# Reading mutations in a minibinder against a Penicillium velvet domain protein

Target, a velvet domain-containing protein from Penicillium (possibly a single domain): MSSGIATAKLAEEKPRNTSYGPTISIVSGVPSQVWRGEPIAITVKVVFSNSEKIHPDTHFALNISLRDSQDHKYVNGLHGPLTTCLESFMNDIGQSTGVFKSIAIHKVGCFRLRVLLAASSWSQTTVKARADSDVIEVIECKNVVRPTLPLF

Starting binder, 80 residues: MSNKKFVEAQLYFLKADAEKYPERKDDYEKVKKKFKKALKKKDEKLFKEARKYADKVNEKYGTPLDPGETIDTSKYPKFD

Backbone model:
């Protein structure tokens, strides 16, 4: 269902809520499987699309949270620096990057990471975009060997 | 990344959280006070302690904010 308008189901099953605002995507660091407490680093790309002019006083922040893999509800257990800012110098095509360094999942199970992009001024904060990762299986096994898995 | 820009990022979600759920106001004010003290004294140890505290507060709560939501934060004073 497209956001804000009840229209016929011509859209995808998971509607994107904005085609006029920035888009975000998680471009690296999401493992398919990780040990509980193992640190990971997540890189997020932000693209400021079309002609929407960003007000000079607008400040952007990224937040990351842990979600149940099936119902997407908040789950306790994500540790580390869960809020970061964007790089201020991204290229001329309206791209910027944010990095969550040394975050870790301290619950065993299957989860997703949710990234929110917020735009703030002195008077308001608006959540402009969301990206959810693929499922991450978090395990307690110390003897698992994965010789070709990228770990970044 | 400058310390001020990092502090603003830490506070964006906590400020909106406190507006939406007033019971979270004490945690927001404590984080803000710790960062203000650390920046005033230009003390890296205090800054690292404030960061650790903010991380704990962020770990304690899921953000109550939904995609597309706008929260009026004009009731809270600007950071300074």
């Amino acid at each position: 269902m497209s956001s804000g308008i009840a229209t016929a189901k011509l859209a995808e099953e998971k509607p994107r809520n904005t085609s006029y605002g920035p888009t975000i995507s998680i471009v690296s660091g999401v493992p398919s499987q990780v040990w509980r407490g193992e640190p990971i680093a997540i890189t997020v790309k932000v693209v400021f699309s079309n002609s929407e002019k960003i007000h000079p006083d607008t400040h952007f922040a990224l937040n990351i949270s842990l979600r149940d893999s099936q119902d997407h509800k908040y789950v306790n257990g994500l540790h580390g620096p869960l809020t970061t800012c964007l790089e201020s110098f991204m290229n001329d095509i309206g791209q910027s990057t944010g990095v969550f360094k040394s975050i870790a999942i301290h619950k065993v199970g299957c989860f997703r990471l949710r990234v929110l992009l917020a735009a703030s001024s002195w008077s308001q904060t608006t959540v402009k975009a969301r990206a959810d990762s693929d499922v991450i299986e978090v395990i307690e096994c110390k003897n698992v060997v994965r010789p070709t898995l990228p770990l970044f | 990344m400058s310390n001020k820009k990092f502090v603003e990022a830490q506070l964006y979600f906590l400020k909106a959280d406190a507006e939406k759920y007033p019971e979270r106001k004490d945690d927001y004010e404590k984080v803000k006070k710790k960062f203000k003290k650390a920046l005033k004294k230009k003390d890296e140890k205090l800054f690292k302690e404030a960061r650790k505290y903010a991380d704990k507060v962020n770990e304690k709560y899921g953000t109550p904010l939904d995609p597309g939501e706008t929260i009026d934060t004009s009731k809270y004073p600007k950071f300074d």

The site is a sheet of target strands with adjoining loops. The binder's first helix lies across target His59, Ala61 and Cys85, and its third helix meets the target loop around Gly80. A short binder strand pairs with target Thr125 and Val127, and the loop after it reaches target Trp122 and Ser123.

All structures and binding effects here are computed predictions, not measurements. Each mutant is built on and compared with the working design, initially the starting binder.

## S74L

Q: Binder loop residue Ser74 rests on target Trp122 and Ser123 and shares a backbone hydrogen bond with the latter. What does leucine do here?

A: It is predicted to diminish binding sharply and is dropped. No reliable bound arrangement emerges; the larger side chain may crowd the backbone pairing.

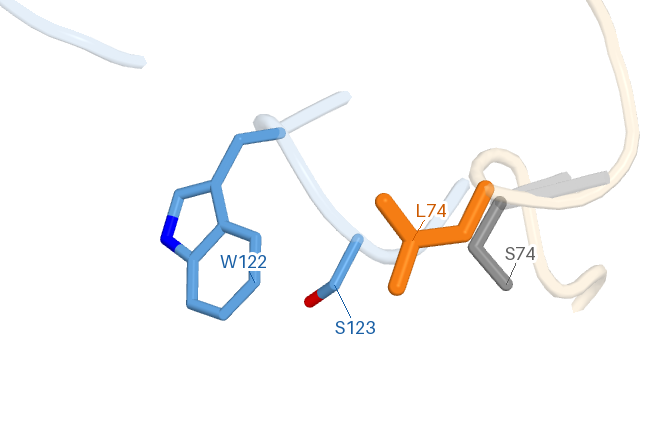
S74L beside target Trp122 and Ser123, with the old side chain gray, the new one orange and target residues blue, as in all close-ups. Only one of the repeated predictions is pictured each time, with dashes for its possible hydrogen bonds; the description keeps to bonds found in a majority of the models.

## K5R+D55A

Q: Lys5, in the first helix, grazes target Cys85, while Asp55, in the third, packs against target Gly80. How does this mutant fare?

A: It is much less likely to bind, by the model, and is discarded. Arg5 reaches target His59, but Ala55 only brushes Gly80, and binder contacts with target Cys85 and Trp122 are lost. Either mutation could be responsible.

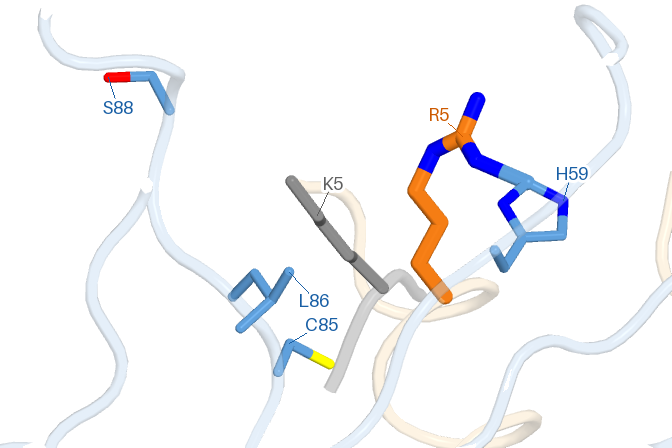
K5R with target His59, Cys85 and Leu86.

## G68Y+D72F

Q: In the binder strand, Gly68 bonds to the backbone of target Val127, and Asp72 skims target Ser123 and Gln124. What follows from two aromatic replacements?

A: Predicted binding drops steeply, so neither stays. The binder's placement becomes uncertain, perhaps because one or both rings disturb strand pairing.

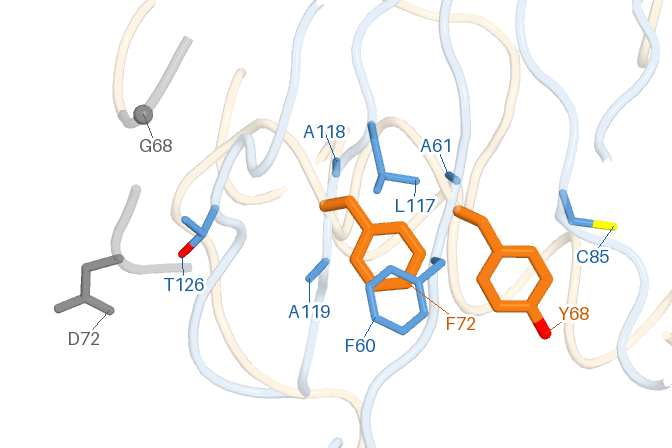
G68Y+D72F laid onto the earlier design's pose, with target residues including Phe60, Ala118 and Thr126.

## P67A

Q: Pro67, just before the binder strand, leans on target Arg130. Does alanine change anything?

A: It is predicted to boost binding and joins the working design. Ala67 packs against target Ala129, and binder Asp66 gains a salt bridge to Arg130, though binder Ser74 leaves target Trp122. Removing proline's rigid ring may let this loop settle better.

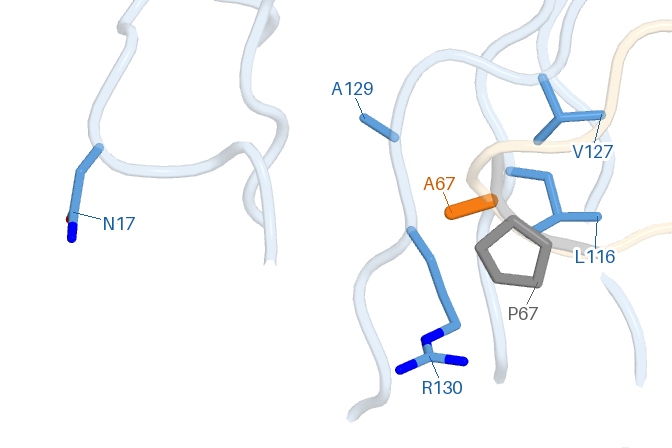
P67A near target Val127, Ala129 and Arg130.

## K5R

Q: Lys5 lightly touches target Cys85 and Leu86. What does arginine do alone?

A: Predicted binding is essentially unchanged, and lysine stays. Arg5 merely grazes target His59. The earlier K5R+D55A loss therefore probably involves D55A, although the background now differs.

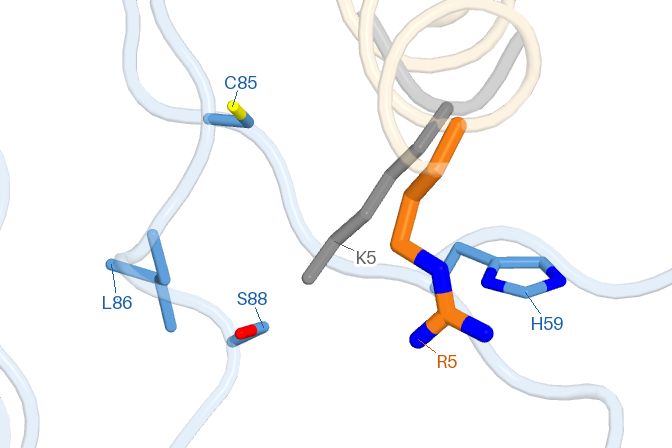
K5R with target His59, Cys85 and Leu86.

## F13Y+G68V

Q: Phe13, in the first helix, nestles among target Ala61, Leu62, Asn63, Leu116 and Ala118; Gly68 pairs with target Val127. How do tyrosine and valine compare?

A: By the model, the mutant is far less likely to bind, and it is set aside. No dependable complex is found. A hydroxyl may suit the largely nonpolar patch poorly, or valine may strain the strand's entrance.

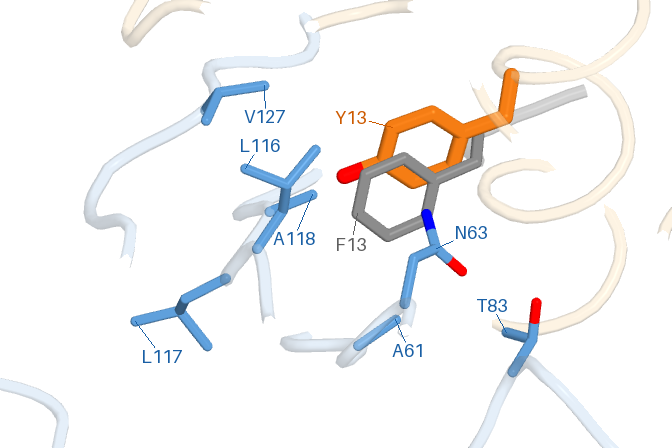
F13Y among target Ala61, Asn63, Leu116 and Ala118.

## F13A+R51Y

Q: Phe13 covers that same patch, and Arg51, in the third helix, just reaches target Pro81. What happens when both change?

A: The pair is predicted to diminish binding greatly and is rejected. The model cannot place the binder with confidence. Losing the phenyl ring is a plausible cause, but R51Y may contribute.

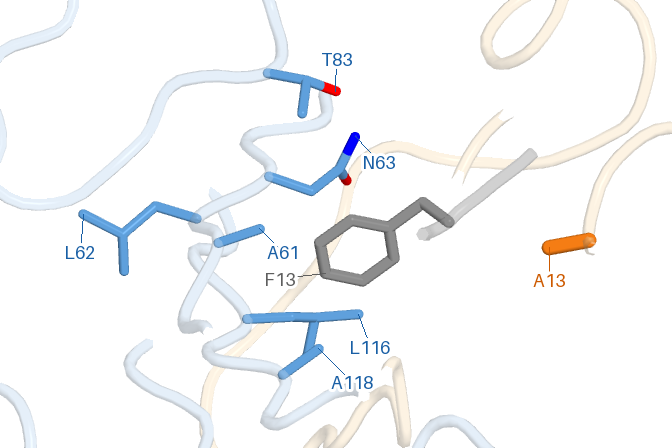
F13A laid onto the earlier design's pose, with target Ala61, Leu62, Leu116 and Ala118.

## F13R

Q: Phe13 lies against the target strands carrying Ala61 and Ala118. What if arginine takes its place?

A: Binding is predicted to fall sharply, so phenylalanine remains. Arg13 only skims target Asn63 and Thr83, and binder Tyr12 slips off target His59, despite some gains elsewhere. A flexible, charged side chain seems a poor substitute for a flat hydrophobic ring.

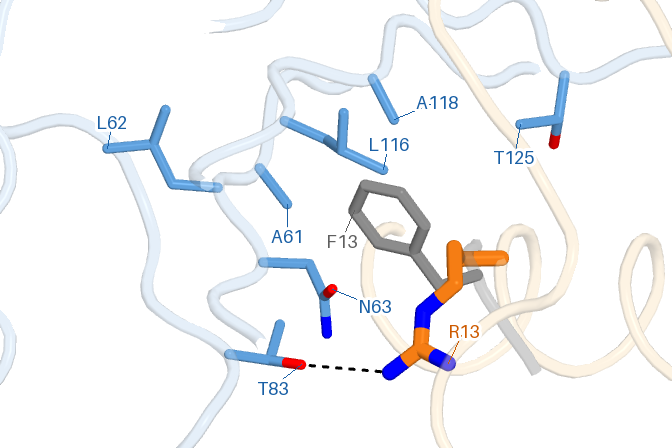
F13R with target Ala61, Asn63, Thr83 and Ala118.

## A16L

Q: Ala16, a helical turn beyond Phe13, sits against target Thr125. How does leucine fare?

A: This mutant is much less likely to bind, by the model, and is not kept. Leu16 has only glancing contact with target Thr125 and Val127. Contacts shift elsewhere, with binder Ala9 leaving target Cys85, suggesting that the extra bulk displaces the helix.

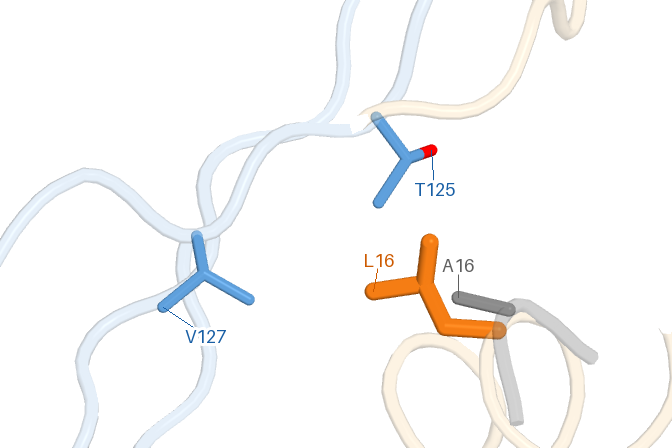
A16L beside target Thr125 and Val127.

## R51V

Q: Arg51 brushes target Pro81. What is the effect of valine?

A: The model sees no real change in binding, and arginine stays. Val51 has no lasting target contact, while binder Tyr12 gains a hydrogen bond to target His59. Position 51 appears peripheral.

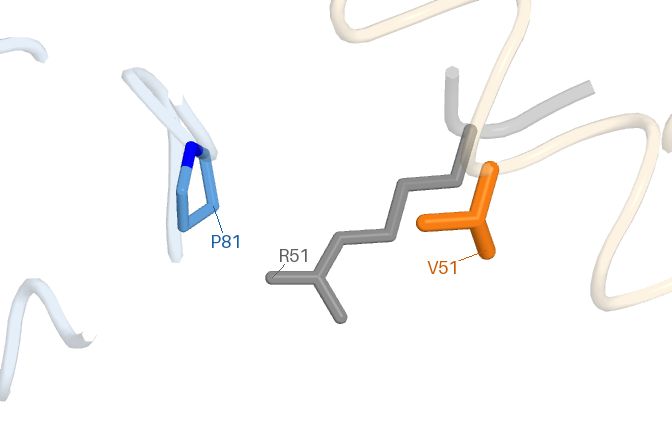
R51V near target Pro81.

## Q10N+D66E

Q: Gln10, in the first helix, packs on target Thr83 and hydrogen-bonds to its backbone. Loop residue Asp66 forms salt bridges with target Arg114 and Arg130. What if the first shortens and the second lengthens?

A: Together they are predicted to boost binding, and both are carried forward. Asn10 keeps the packing without the hydrogen bond, and Glu66 loses the salt bridges, only grazing target Val127. Binder Phe6 and Asp55 now pack on target Thr84 and Pro81, respectively. A better-seated binder could outweigh the losses, but neither mutation can be credited alone.

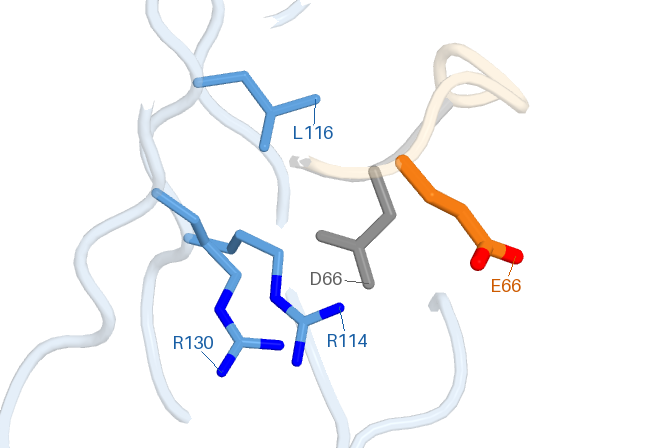
D66E with target Arg114, Leu116 and Arg130.

## F47L

Q: Phe47, in the third helix, makes no persistent target contact. Does leucine matter?

A: Predicted binding holds level, and phenylalanine is retained. Leu47 also stays clear of the target and presumably serves the fold similarly.

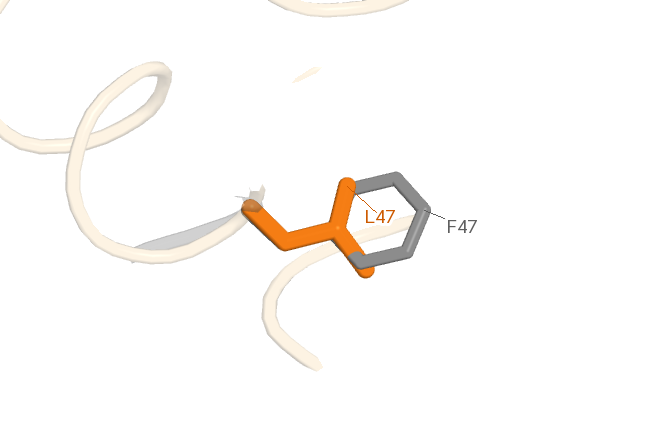
F47L, with no target residue close enough to draw.

## G68R

Q: Gly68 hydrogen-bonds to target Val127, backbone to backbone. What does arginine do?

A: It is predicted to diminish binding and is dropped. The backbone bond survives, so contacts do not explain the loss. Glycine's flexibility may matter here, which would also fit the tyrosine and valine mutants.

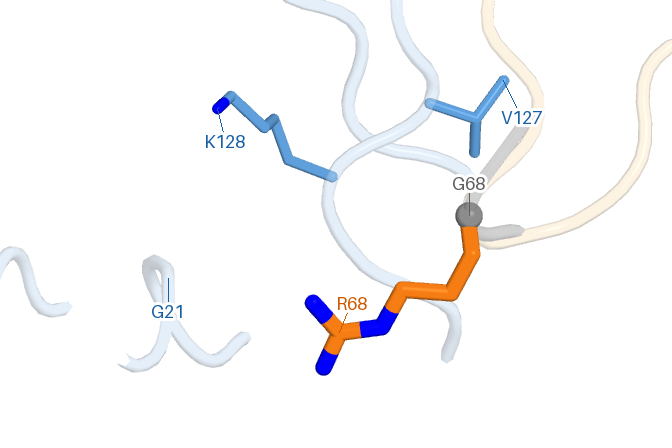
G68R beside target Val127 and Lys128.

## K78N

Q: Lys78, in the binder's final loop, lies against target Trp122. How does asparagine compare?

A: The mutant is about as likely to bind, by the model, so lysine stays. Asn78 scarcely reaches Trp122, while binder Thr73 gains packing on target Gln124. The lysine contact seems dispensable.

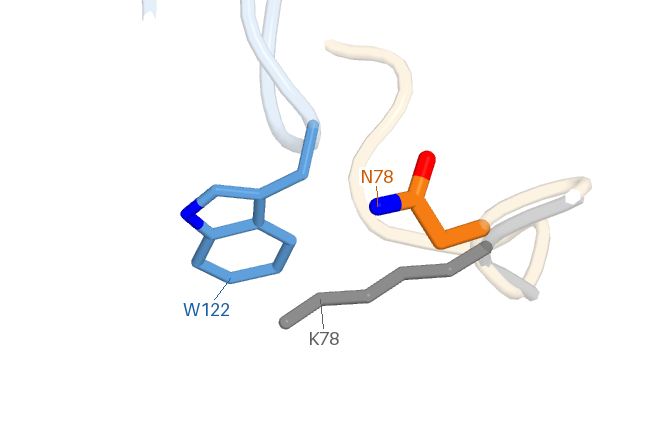
K78N near target Trp122.

## F6M+K60Q+T63S+K78N

Q: Phe6, in the first helix, packs on target Thr84, and Lys60, in the third, makes a backbone hydrogen bond with target Asn76. In the loops, Thr63 skims target Asn63, Arg67 and Leu116, and Lys78 rests on target Trp122. What is the combined effect?

A: The mutant is more likely to bind, by the model, and becomes the working design. Met6 keeps the Thr84 contact, while Gln60 and Ser63 touch the target only lightly. Asn78 hydrogen-bonds to target Ser120 and the Ser121 backbone, and binder Lys15 also bonds to Ser120, as bonds to the Trp122 backbone disappear. This polar network may help, but K78N alone was neutral, so the gain belongs to the set.

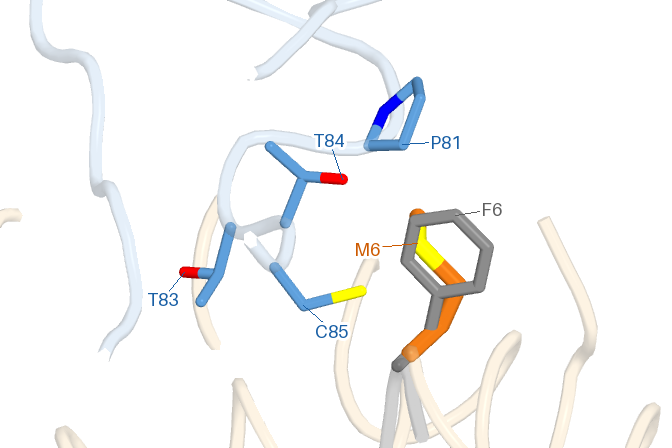
F6M with target Thr83, Thr84 and Cys85.

## E59N

Q: Glu59, in the third helix, packs on target His79 and hydrogen-bonds to the backbone of target Gly80. What does asparagine change?

A: Predicted binding barely moves, and glutamate is kept. Asn59 makes the same contacts, so the negative charge appears unnecessary.

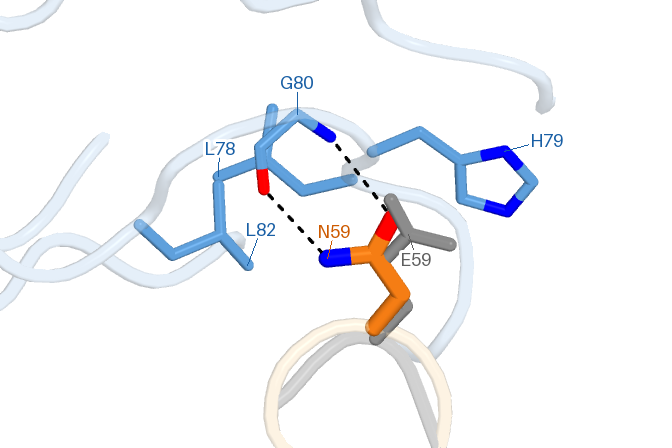
E59N beside target His79 and Gly80.

## K5I+E59T+T73Q+N78G

Q: Lys5 grazes target Cys85, and Glu59 holds target His79 and Gly80. Thr73, just past the strand, hydrogen-bonds to target Ser123 and Thr125, and Asn78 to target Ser120 and Ser121. How does this combination fare?

A: It is predicted to diminish binding, and none of it is adopted. Ile5 packs on Cys85, Thr59 stays on His79, and Gln73 adds a bond to the Ser121 backbone. However, Gly78 loses its hold, and binder Lys15 releases Ser120. The broken network is one possible cause among several.

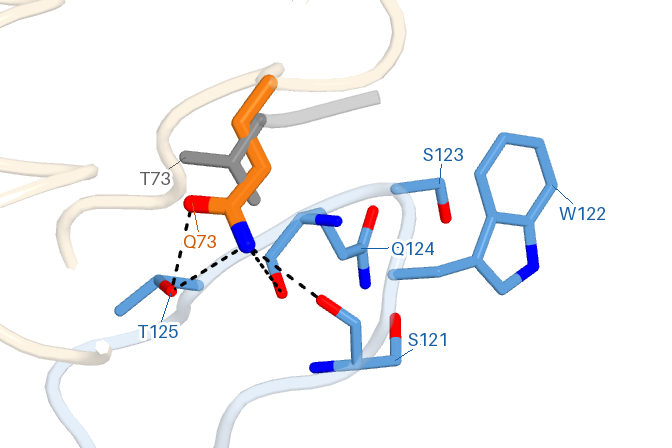
T73Q along target Ser121 to Thr125.

## D55T+E66D

Q: Asp55 packs on target Pro81, and Glu66 brushes target Val127. What do threonine and a return to aspartate bring?

A: The model finds binding much the same, and the working design stands. Asp66 regains its salt bridges to target Arg114 and Arg130, while Thr55 only skims target Gly80 and Pro81. The effects may cancel, or both may be small.

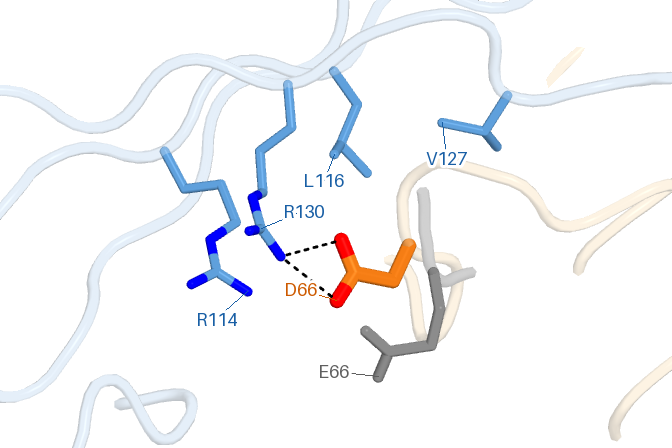
E66D with target Arg114, Val127 and Arg130.

## Q60E

Q: Gln60 lightly touches target Tyr74 and Asn76. Does a negative charge matter?

A: Binding is predicted to stay about level, and glutamine remains. Glu60 makes the same faint contacts, suggesting little charge preference here.

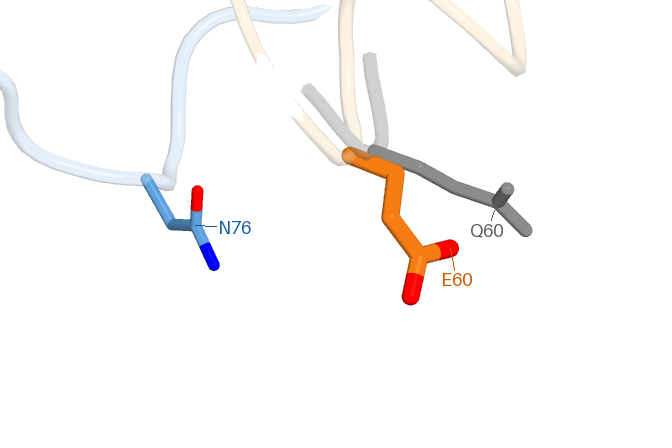
Q60E near target Asn76.

## The final design

The best design carries F6M+Q10N+K60Q+T63S+D66E+P67A+K78N. By the model, it is far more likely to bind than the starting binder, and its interface is confidently predicted.

Final sequence: MSNKKMVEANLYFLKADAEKYPERKDDYEKVKKKFKKALKKKDEKLFKEARKYADKVNEQYGSPLEAGETIDTSKYPNFD

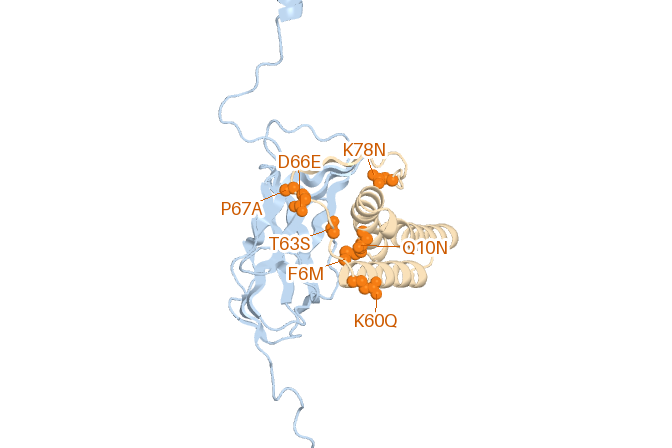
The final complex, with the target pale blue, the binder pale orange and side chains that differ from the start as orange spheres.

## What this target wants

The predictions favor a hydrophobic ring at binder position 13, over target Ala61, Leu116 and Ala118, with a small alanine at 16 against target Thr125. They also favor keeping the binder strand paired with target Thr125 and Val127, with alanine rather than proline at 67, glycine at 68 and a small serine at 74.

Around this core, the favored design uses polar side chains: binder Thr73 bonds to target Thr125, Lys15 and Asn78 to target Ser120, and Glu59 to the target Gly80 backbone, where asparagine serves equally. Binder Met6, Ala9 and Asn10 cover target Thr83 to Cys85, though their separate contributions are untested. Binder positions 5, 47, 51 and 60 tolerate the single substitutions tried, and salt bridges from 66 appear optional.

The predictions argue against charge at 13, bulk at 16, 68 or 74 and, less certainly, alanine at 55. A close fit appears to matter more here than larger side chains or additional charge pairs.